Interviewer: The target is ribosomal RNA large subunit methyltransferase H, from Alphaproteobacteria.

Its sequence is: MRFTIAAIGRLKEGPDRAQLERYAKLLGGLGRSCNLGPLQIVELAEGRGQSVALRCRDESQRLLAASSFADQRILLDERGRTHSSERFAELIGRLRDGGTREIAFLLGGADGHGAEARAATDDTLALSHFTLPHGLARIVLTEQLYRAVTILAGHPYHRA

The starting minibinder is: MIEEIVRRFFSDWDVERNDDGEVTITIYTDDFDAEVYKRLREELESHGYKDRGINYSFYFKPD

Co-folded model of the target and the binder:
């Protein structure tokens, strides 16, 4: 089952990009034996327009276009459903075992998600009740996906 | 062969071959085009490169 992270905004070259790439590579390597991955990352331009509504609509269209191959789309929003790492791994395992071929995680810009993205997604996930910067949220999501794969593969990275 | 195909779709890219035969294609673009990406995936799959054999990533061009 392929993973896609579609995210609005640039993650600058440096430690944050390197950390995201490290977890993506670890996921790709470990997931090979359990039909999970690879993880692909799509960086998308911030919306243009004079209003929040116009920028969010533009960003929604970009996110949906980048995830058009996905069988399921999950919206990242602080008001979404939270999971333990174990429950998140159970969700990933059920989607894989149910025949899902590609799942996409949609990370919005600074103004959040527009109505179009909300209407076209199957679920809403919160990484935390805290507000996270978009770059950090991307890294945390990538690490949690790797962690879910380690749980499903029986790798000792995760300690219950 | 992979490079010759990718070159027809994108101008700024890198191709890395892993020890196990998997290929990572990194594309640098300021304007992601989902239809161009779809056509690239289809072209590579028609040459026997399946989803698990190819990893795609899209980043903004370096400054």
């Amino acid at each position: 089952m392929r993973f896609t992270i579609a995210a609005i905004g640039r993650l600058k070259e440096g430690p944050d990009r390197a950390q995201l790439e490290r977890y993506a590579k670890l996921l790709g390597g470990l997931g090979r034996s359990c039909n999970l991955g690879p993880l692909q990352i799509v960086e998308l331009a911030e919306g243009r327009g004079q209003s929040v509504a116009l920028r969010c609509r533009d960003e929604s269209q970009r996110l949906l276009a980048a995830s058009s191959f996905a069988d399921q789309r999950i919206l990242l929003d602080e008001r979404g459903r939270t999971h333990s790492s174990e429950r998140f791994a159970e969700l990933i395992g059920r989607l894989r075992d149910g025949g899902t071929r590609e799942i996409a995680f949609l990370l919005g810009g600074a103004d959040g998600h527009g109505a179009e993205a909300r209407a076209a997604t199957d679920d809403t996930l919160a990484l935390s009740h805290f507000t996270l910067p978009h770059g950090l949220a991307r890294i945390v999501l990538t690490e949690q996906l790797y962690r879910a794969v380690t749980i499903l593969a029986g790798h000792p990275y995760h300690r219950a | 062969m992979i490079e010759e195909i990718v070159r027809r779709f994108f101008s700024d890219w890198d191709v890395e071959r892993n020890d196990d035969g998997e290929v990572t294609i990194t594309i640098y673009t300021d304007d992601f085009d989902a239809e161009v990406y779809k056509r690239l995936r289809e072209e590579l799959e028609s040459h026997g490169y399946k989803d698990r054999g190819i990893n795609y990533s899209f980043y903004f061009k370096p400054d």

Designer: Every complex here is a computed model, and every outcome is predicted from those models rather than measured.

Interviewer: What does I54V do?

Designer: Binder Ile54, in strand 3, makes a backbone hydrogen bond to target Arg2. The variant is expected to be a far weaker binder, so isoleucine stays. No reliable bound arrangement emerges, and that hydrogen bond doesn't explain why, since valine could make it too.

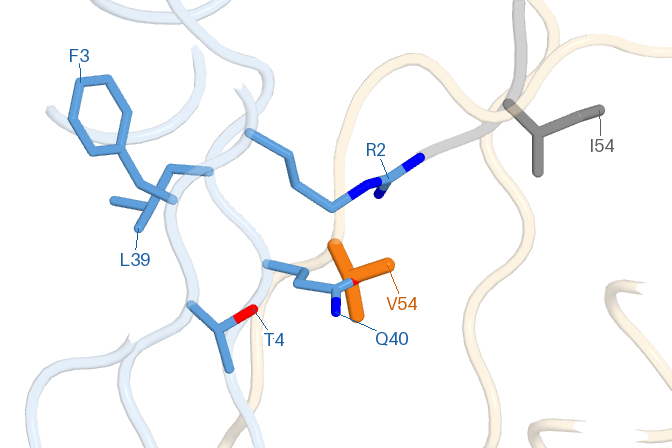
I54V overlaid on the earlier pose, with the old side chain gray, the new one orange, and target residues including Arg2, Leu39 and Gln40 blue. Here and below, any dashes link polar atoms that lie close in one sampled model; the text goes by what most predictions agree on, which may be fewer bonds.

Interviewer: And F60L, in the loop after that strand?

Designer: Phe60 rests against target Arg10, Glu43, Leu44 and Ala45, with a backbone hydrogen bond to Glu43. The predicted effect is positive, making this the best design so far. Leucine keeps all but the Ala45 contact and adds a backbone hydrogen bond to Arg10, while binder Lys61 and Asp63 lose their bonds to that arginine. A smaller hydrophobic group may fit more easily here.

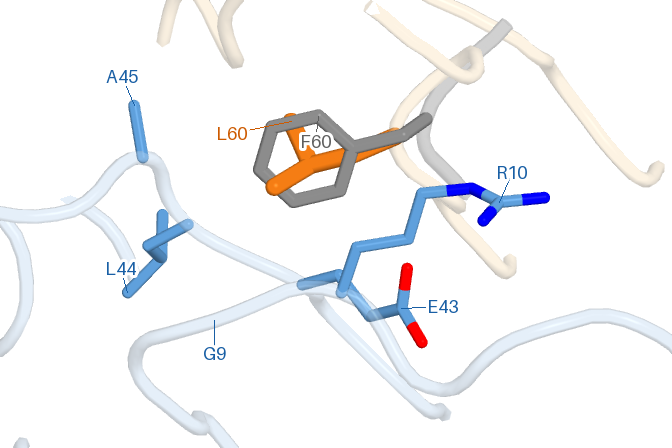
F60L beside target Arg10, Glu43, Leu44 and Ala45.

Interviewer: What happens with E22T?

Designer: Glu22, in binder strand 2, only grazes target Gly28, Arg32 and Pro38. This variant is expected to be a stronger binder, and the mutation carries forward. Threonine lies against Arg32, although binder Asp20 loses its salt bridge there. Threonine's branched side chain suits strands, which may help.

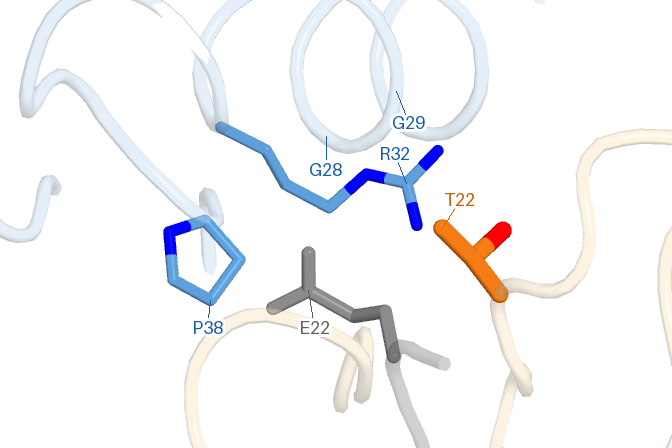
E22T near target Gly28, Arg32 and Pro38.

Interviewer: How about E35D, in helix 2?

Designer: Glu35 just brushes target Phe69. The predicted effect is neutral, so glutamate remains. Aspartate makes no lasting target contact, suggesting that the extra reach matters little.

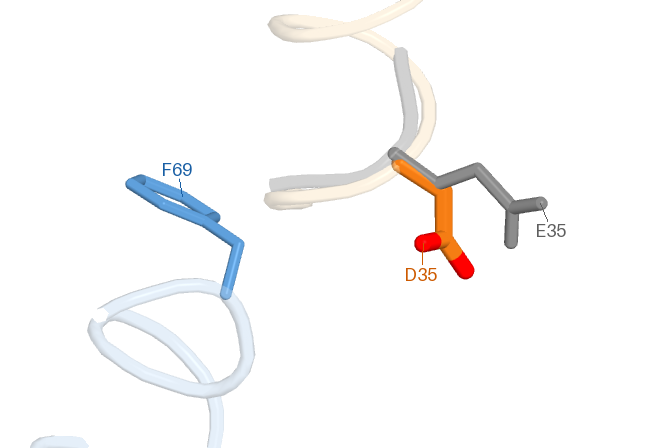
E35D with target Phe69.

Interviewer: And E35P at the same position?

Designer: Replacing that same lightly touching glutamate with proline has a negative predicted effect, and it isn't kept. Proline also has no steady partner, while binder Tyr37 loses a hydrogen bond to target Arg2. Since aspartate is tolerated, the likely cost is proline's constraint on the helical backbone.

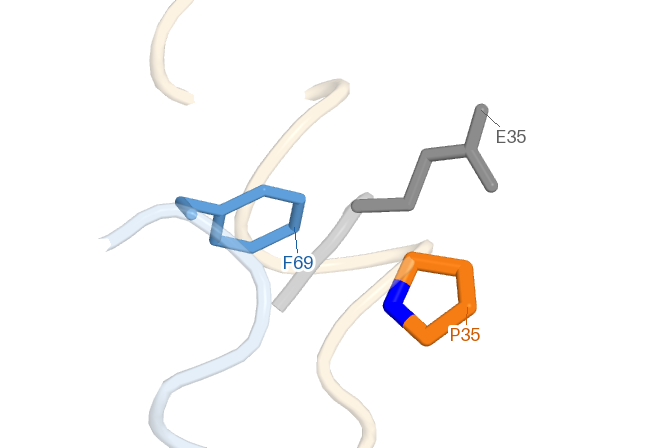
E35P with target Phe69.

Interviewer: What about L60E?

Designer: In the best design so far, Leu60 nestles among target Gly9, Arg10, Glu43, Leu44 and Ala45. The predicted effect is strongly negative, so leucine stays. The variant cannot be placed on the target with confidence. Glutamate probably sacrifices hydrophobic packing while bringing a like charge close to Glu43.

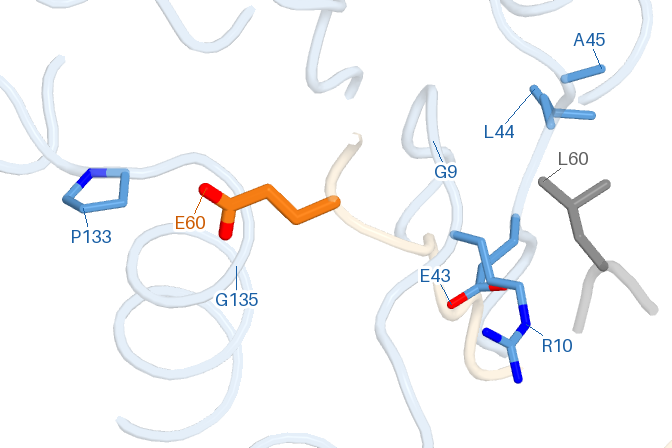
L60E overlaid on the earlier pose, near target Arg10, Glu43 and Leu44.

Interviewer: How does Y37L/S57L fare?

Designer: Tyr37, in binder helix 2, hydrogen-bonds to target Arg2 and Gln40, while Ser57, in strand 3, hardly reaches target Ile41. The variant is expected to be a stronger binder, and both mutations are kept. Leu37 only skims Gln40, but Leu57 settles against target Glu21 and Ile41. That added packing may outweigh the lost hydrogen bonds, though neither mutation is tested alone.

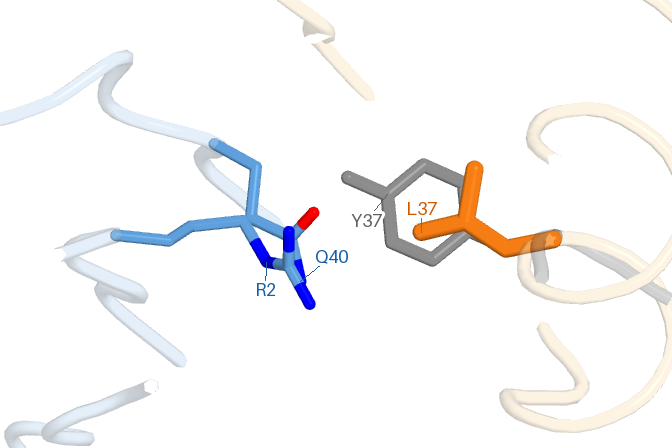
Y37L beside target Arg2 and Gln40.

Interviewer: What comes of E16P/D51A?

Designer: Both original residues form salt bridges: Glu16, in strand 1, with target Lys25, and Asp51, in a loop, with target Arg2. A much weaker binder is expected, and the pair is dropped. No convincing complex is modelled. Removing both charges could be responsible, as could putting proline in a strand, and the two mutations' effects can't be separated.

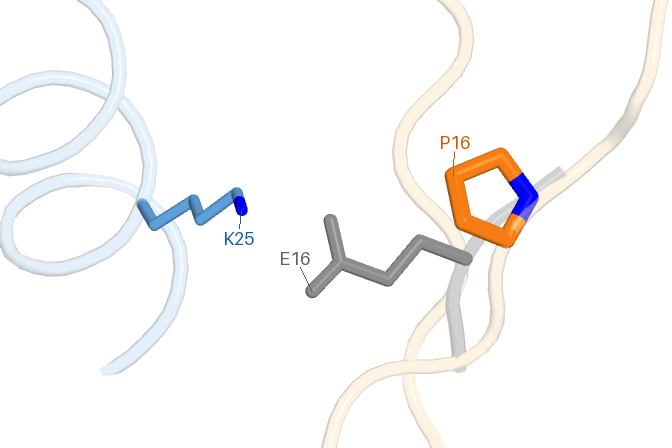
E16P overlaid on the earlier pose, with target Lys25.

Interviewer: And L37Q/G53N?

Designer: Leu37 has marginal contact with target Gln40, as does the binder's loop residue Gly53 with target Arg32. Together their predicted effect is positive, giving a new best design so far. Gln37 hydrogen-bonds to Gln40, which binder Tyr56 and Phe58 now also touch, while Asn53 still only grazes Arg32. Pairing two amides plausibly helps, but the credit belongs to the mutations jointly.

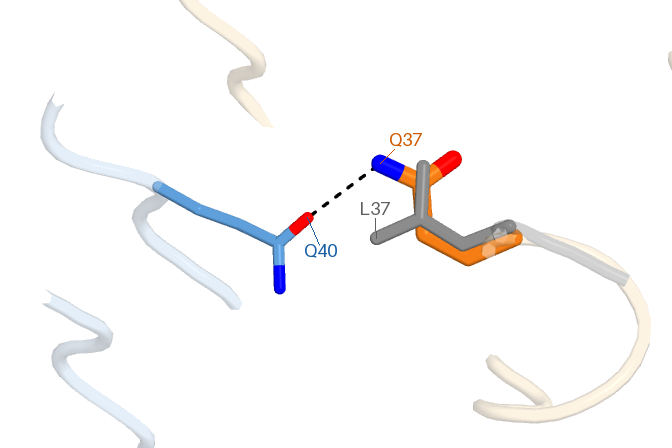
L37Q beside target Gln40.

Interviewer: What does W13F change?

Designer: Trp13, in binder strand 1, has no consistent contact with the target. Predicted binding is about the same, and tryptophan stays. Phenylalanine finds no partner either, so this appears to be an aromatic swap outside the interface.

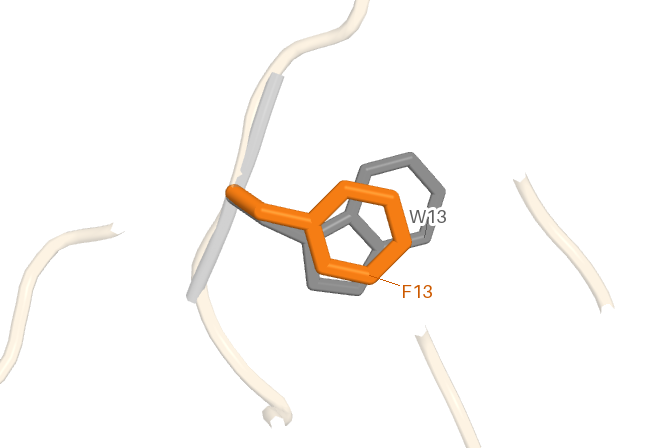
W13F, with no target residue close enough to draw.

Interviewer: What about R41P?

Designer: Binder Arg41, in helix 2, lies against target Arg2 despite their shared positive charge. The variant is expected to be a far weaker binder and is set aside. Proline has no stable target contact, and binder Ala34 loses its packing with target Phe69. Lacking a backbone amide hydrogen, proline probably disrupts the helix.

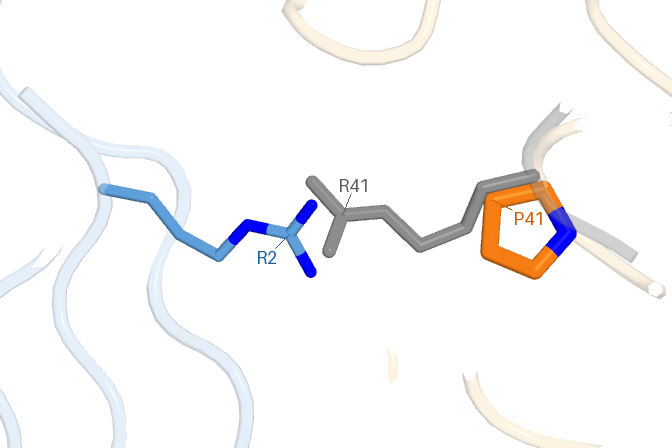
R41P with target Arg2.

Interviewer: How does L57M compare?

Designer: Leu57 sits against target Glu21 and Ile41. The predicted effect is neutral, so leucine is retained. Methionine keeps only the Ile41 contact, which suggests that this hydrophobic partner matters more.

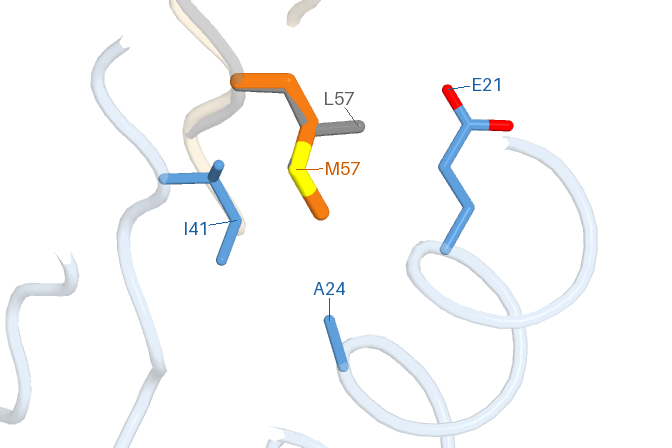
L57M near target Glu21, Ala24 and Ile41.

Interviewer: And N18Q/Y59P?

Designer: Asn18, in strand 1, scarcely meets target Lys25. Tyr59, in strand 3, touches target Arg17, Glu21 and Glu43 and hydrogen-bonds to Glu21. Little change in binding is expected, and neither mutation is adopted. Pro59 keeps only Arg17, but Gln18 leans on Lys25, and binder Asn55 and Tyr56 gain hydrogen bonds to the backbone of target Leu39. Gains and losses may cancel.

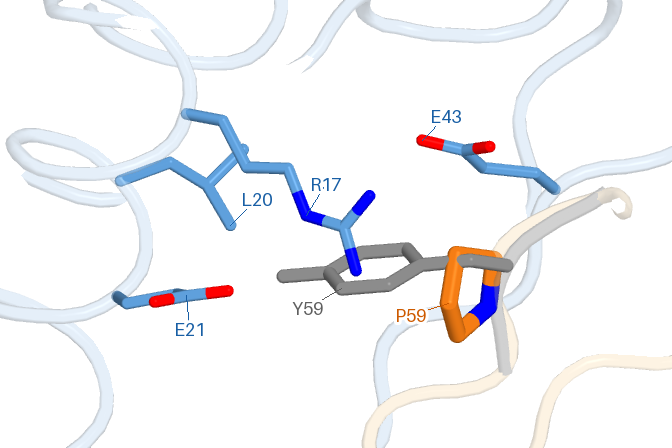
Y59P near target Arg17, Glu21 and Glu43.

Interviewer: What happens with R41H?

Designer: Arg41 again starts alongside target Arg2. The predicted effect is negative, so arginine stays. Histidine makes only glancing contact with Arg2, and binder Tyr59 loses its packing against target Glu21. The shorter side chain may lack reach or support the helix less well.

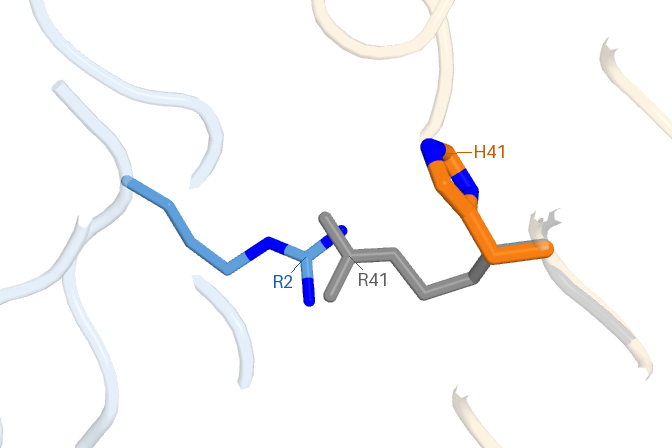
R41H with target Arg2.

Interviewer: How about L60I/K61H?

Designer: Leu60 occupies its site around target Arg10 and Leu44, while its loop neighbor Lys61 just brushes Arg10. The variant is expected to bind about equally well and isn't carried forward. Isoleucine loses target Gly9 and Ala45 but keeps Arg10, Glu43 and Leu44. His61 remains peripheral, and binder Pro62 now meets Arg10. A similar aliphatic side chain seems sufficient at position 60.

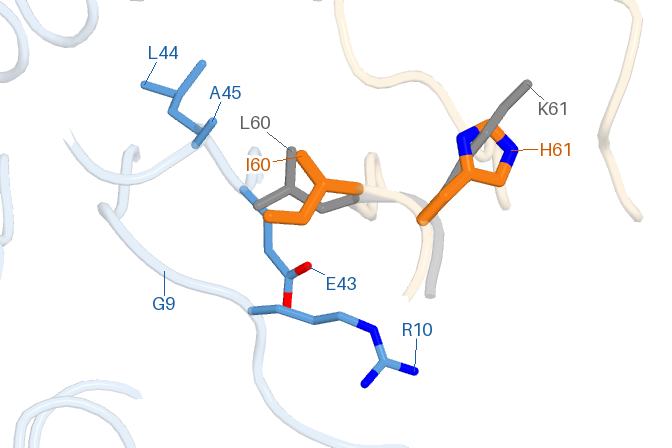
L60I/K61H beside target Arg10, Glu43 and Leu44.

Interviewer: What does R52Y do?

Designer: Arg52, in a binder loop, lightly touches target Arg32 and Pro38. The predicted effect is large and negative, so arginine remains. The modelled variant has no dependable position on the target, and those faint contacts don't account for such a loss.

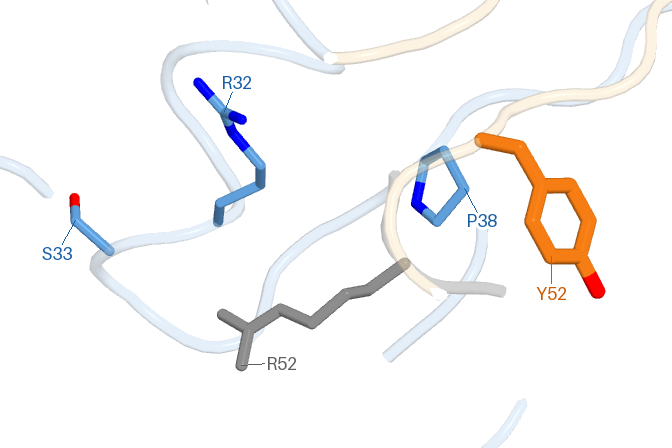
R52Y overlaid on the earlier pose, near target Arg32, Ser33 and Pro38.

Interviewer: And R41D?

Designer: This reverses the charge of the arginine lying against target Arg2. A weaker binder is expected, and the mutation is left out. Aspartate hardly reaches Arg2, and binder Thr22 loses its contact with target Arg32, though binder Asn53 gains one. Aspartate may be too short to exploit the opposite charge, and it is a poor helix former.

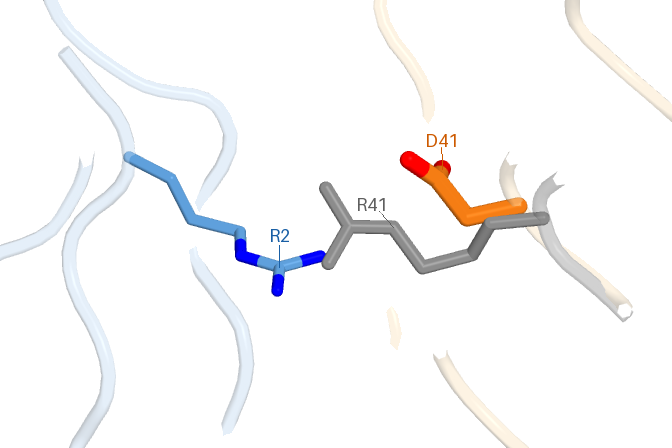
R41D with target Arg2.

Interviewer: What about R41K?

Designer: Here the arginine beside target Arg2 gives way to another long, positive residue. The predicted effect is neutral, so Arg41 stays. Lysine still sits near Arg2, while binder Tyr56 and Phe58 lose their packing with target Gln40. Across this position's variants, length and helix compatibility seem to count for more than charge repulsion.

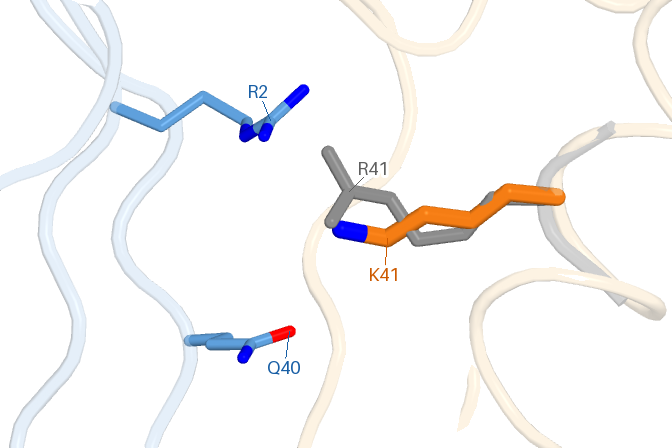
R41K with target Arg2 and Gln40.

Interviewer: Which design is best overall?

Designer: The one carrying E22T/Y37Q/G53N/S57L/F60L relative to the start. It is expected to be a far stronger binder than the starting design, and its interface is modelled with confidence.

Its sequence is: MIEEIVRRFFSDWDVERNDDGTVTITIYTDDFDAEVQKRLREELESHGYKDRNINYLFYLKPD

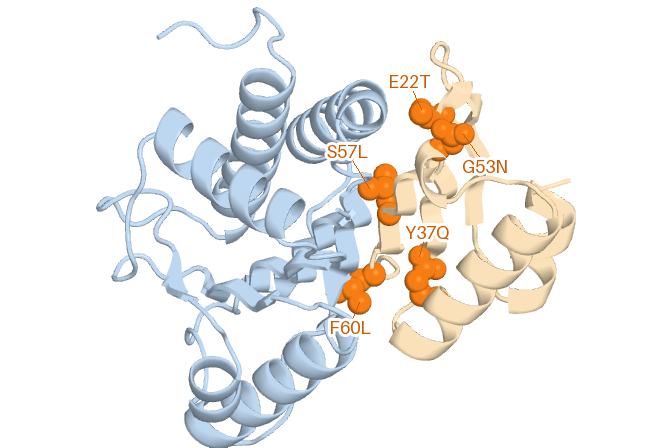
The whole final complex, with the target pale blue, the binder pale orange and side chains that differ from the start as orange spheres.

Interviewer: What does this target want from a binder?

Designer: The predictions favor a strand that pairs with the target's own, with binder Tyr56 and Phe58 supplying backbone hydrogen bonds along target Ile41 and Glu43. They favor a medium-sized aliphatic residue at binder position 60, against target Arg10, Glu43 and Leu44, and threonine at 22, against target Arg32. Leucine or methionine at 57 suits target Ile41, and glutamine at 37 suits target Gln40, although the gains at both positions come from paired mutations.

Around that core, binder Phe32 covers target Val42, Leu44 and Ala66, helix 2 rests on target Phe69, and binder Glu16 forms a salt bridge with target Lys25. Binder position 41 does best with arginine or lysine, even beside target Arg2.

The predictions argue against glutamate at binder position 60, histidine or aspartate at 41, proline at helical positions 35 and 41, and the combination E16P/D51A. They also favor keeping binder Arg52 and Ile54, where the mutations tried cost far more than the contacts would suggest.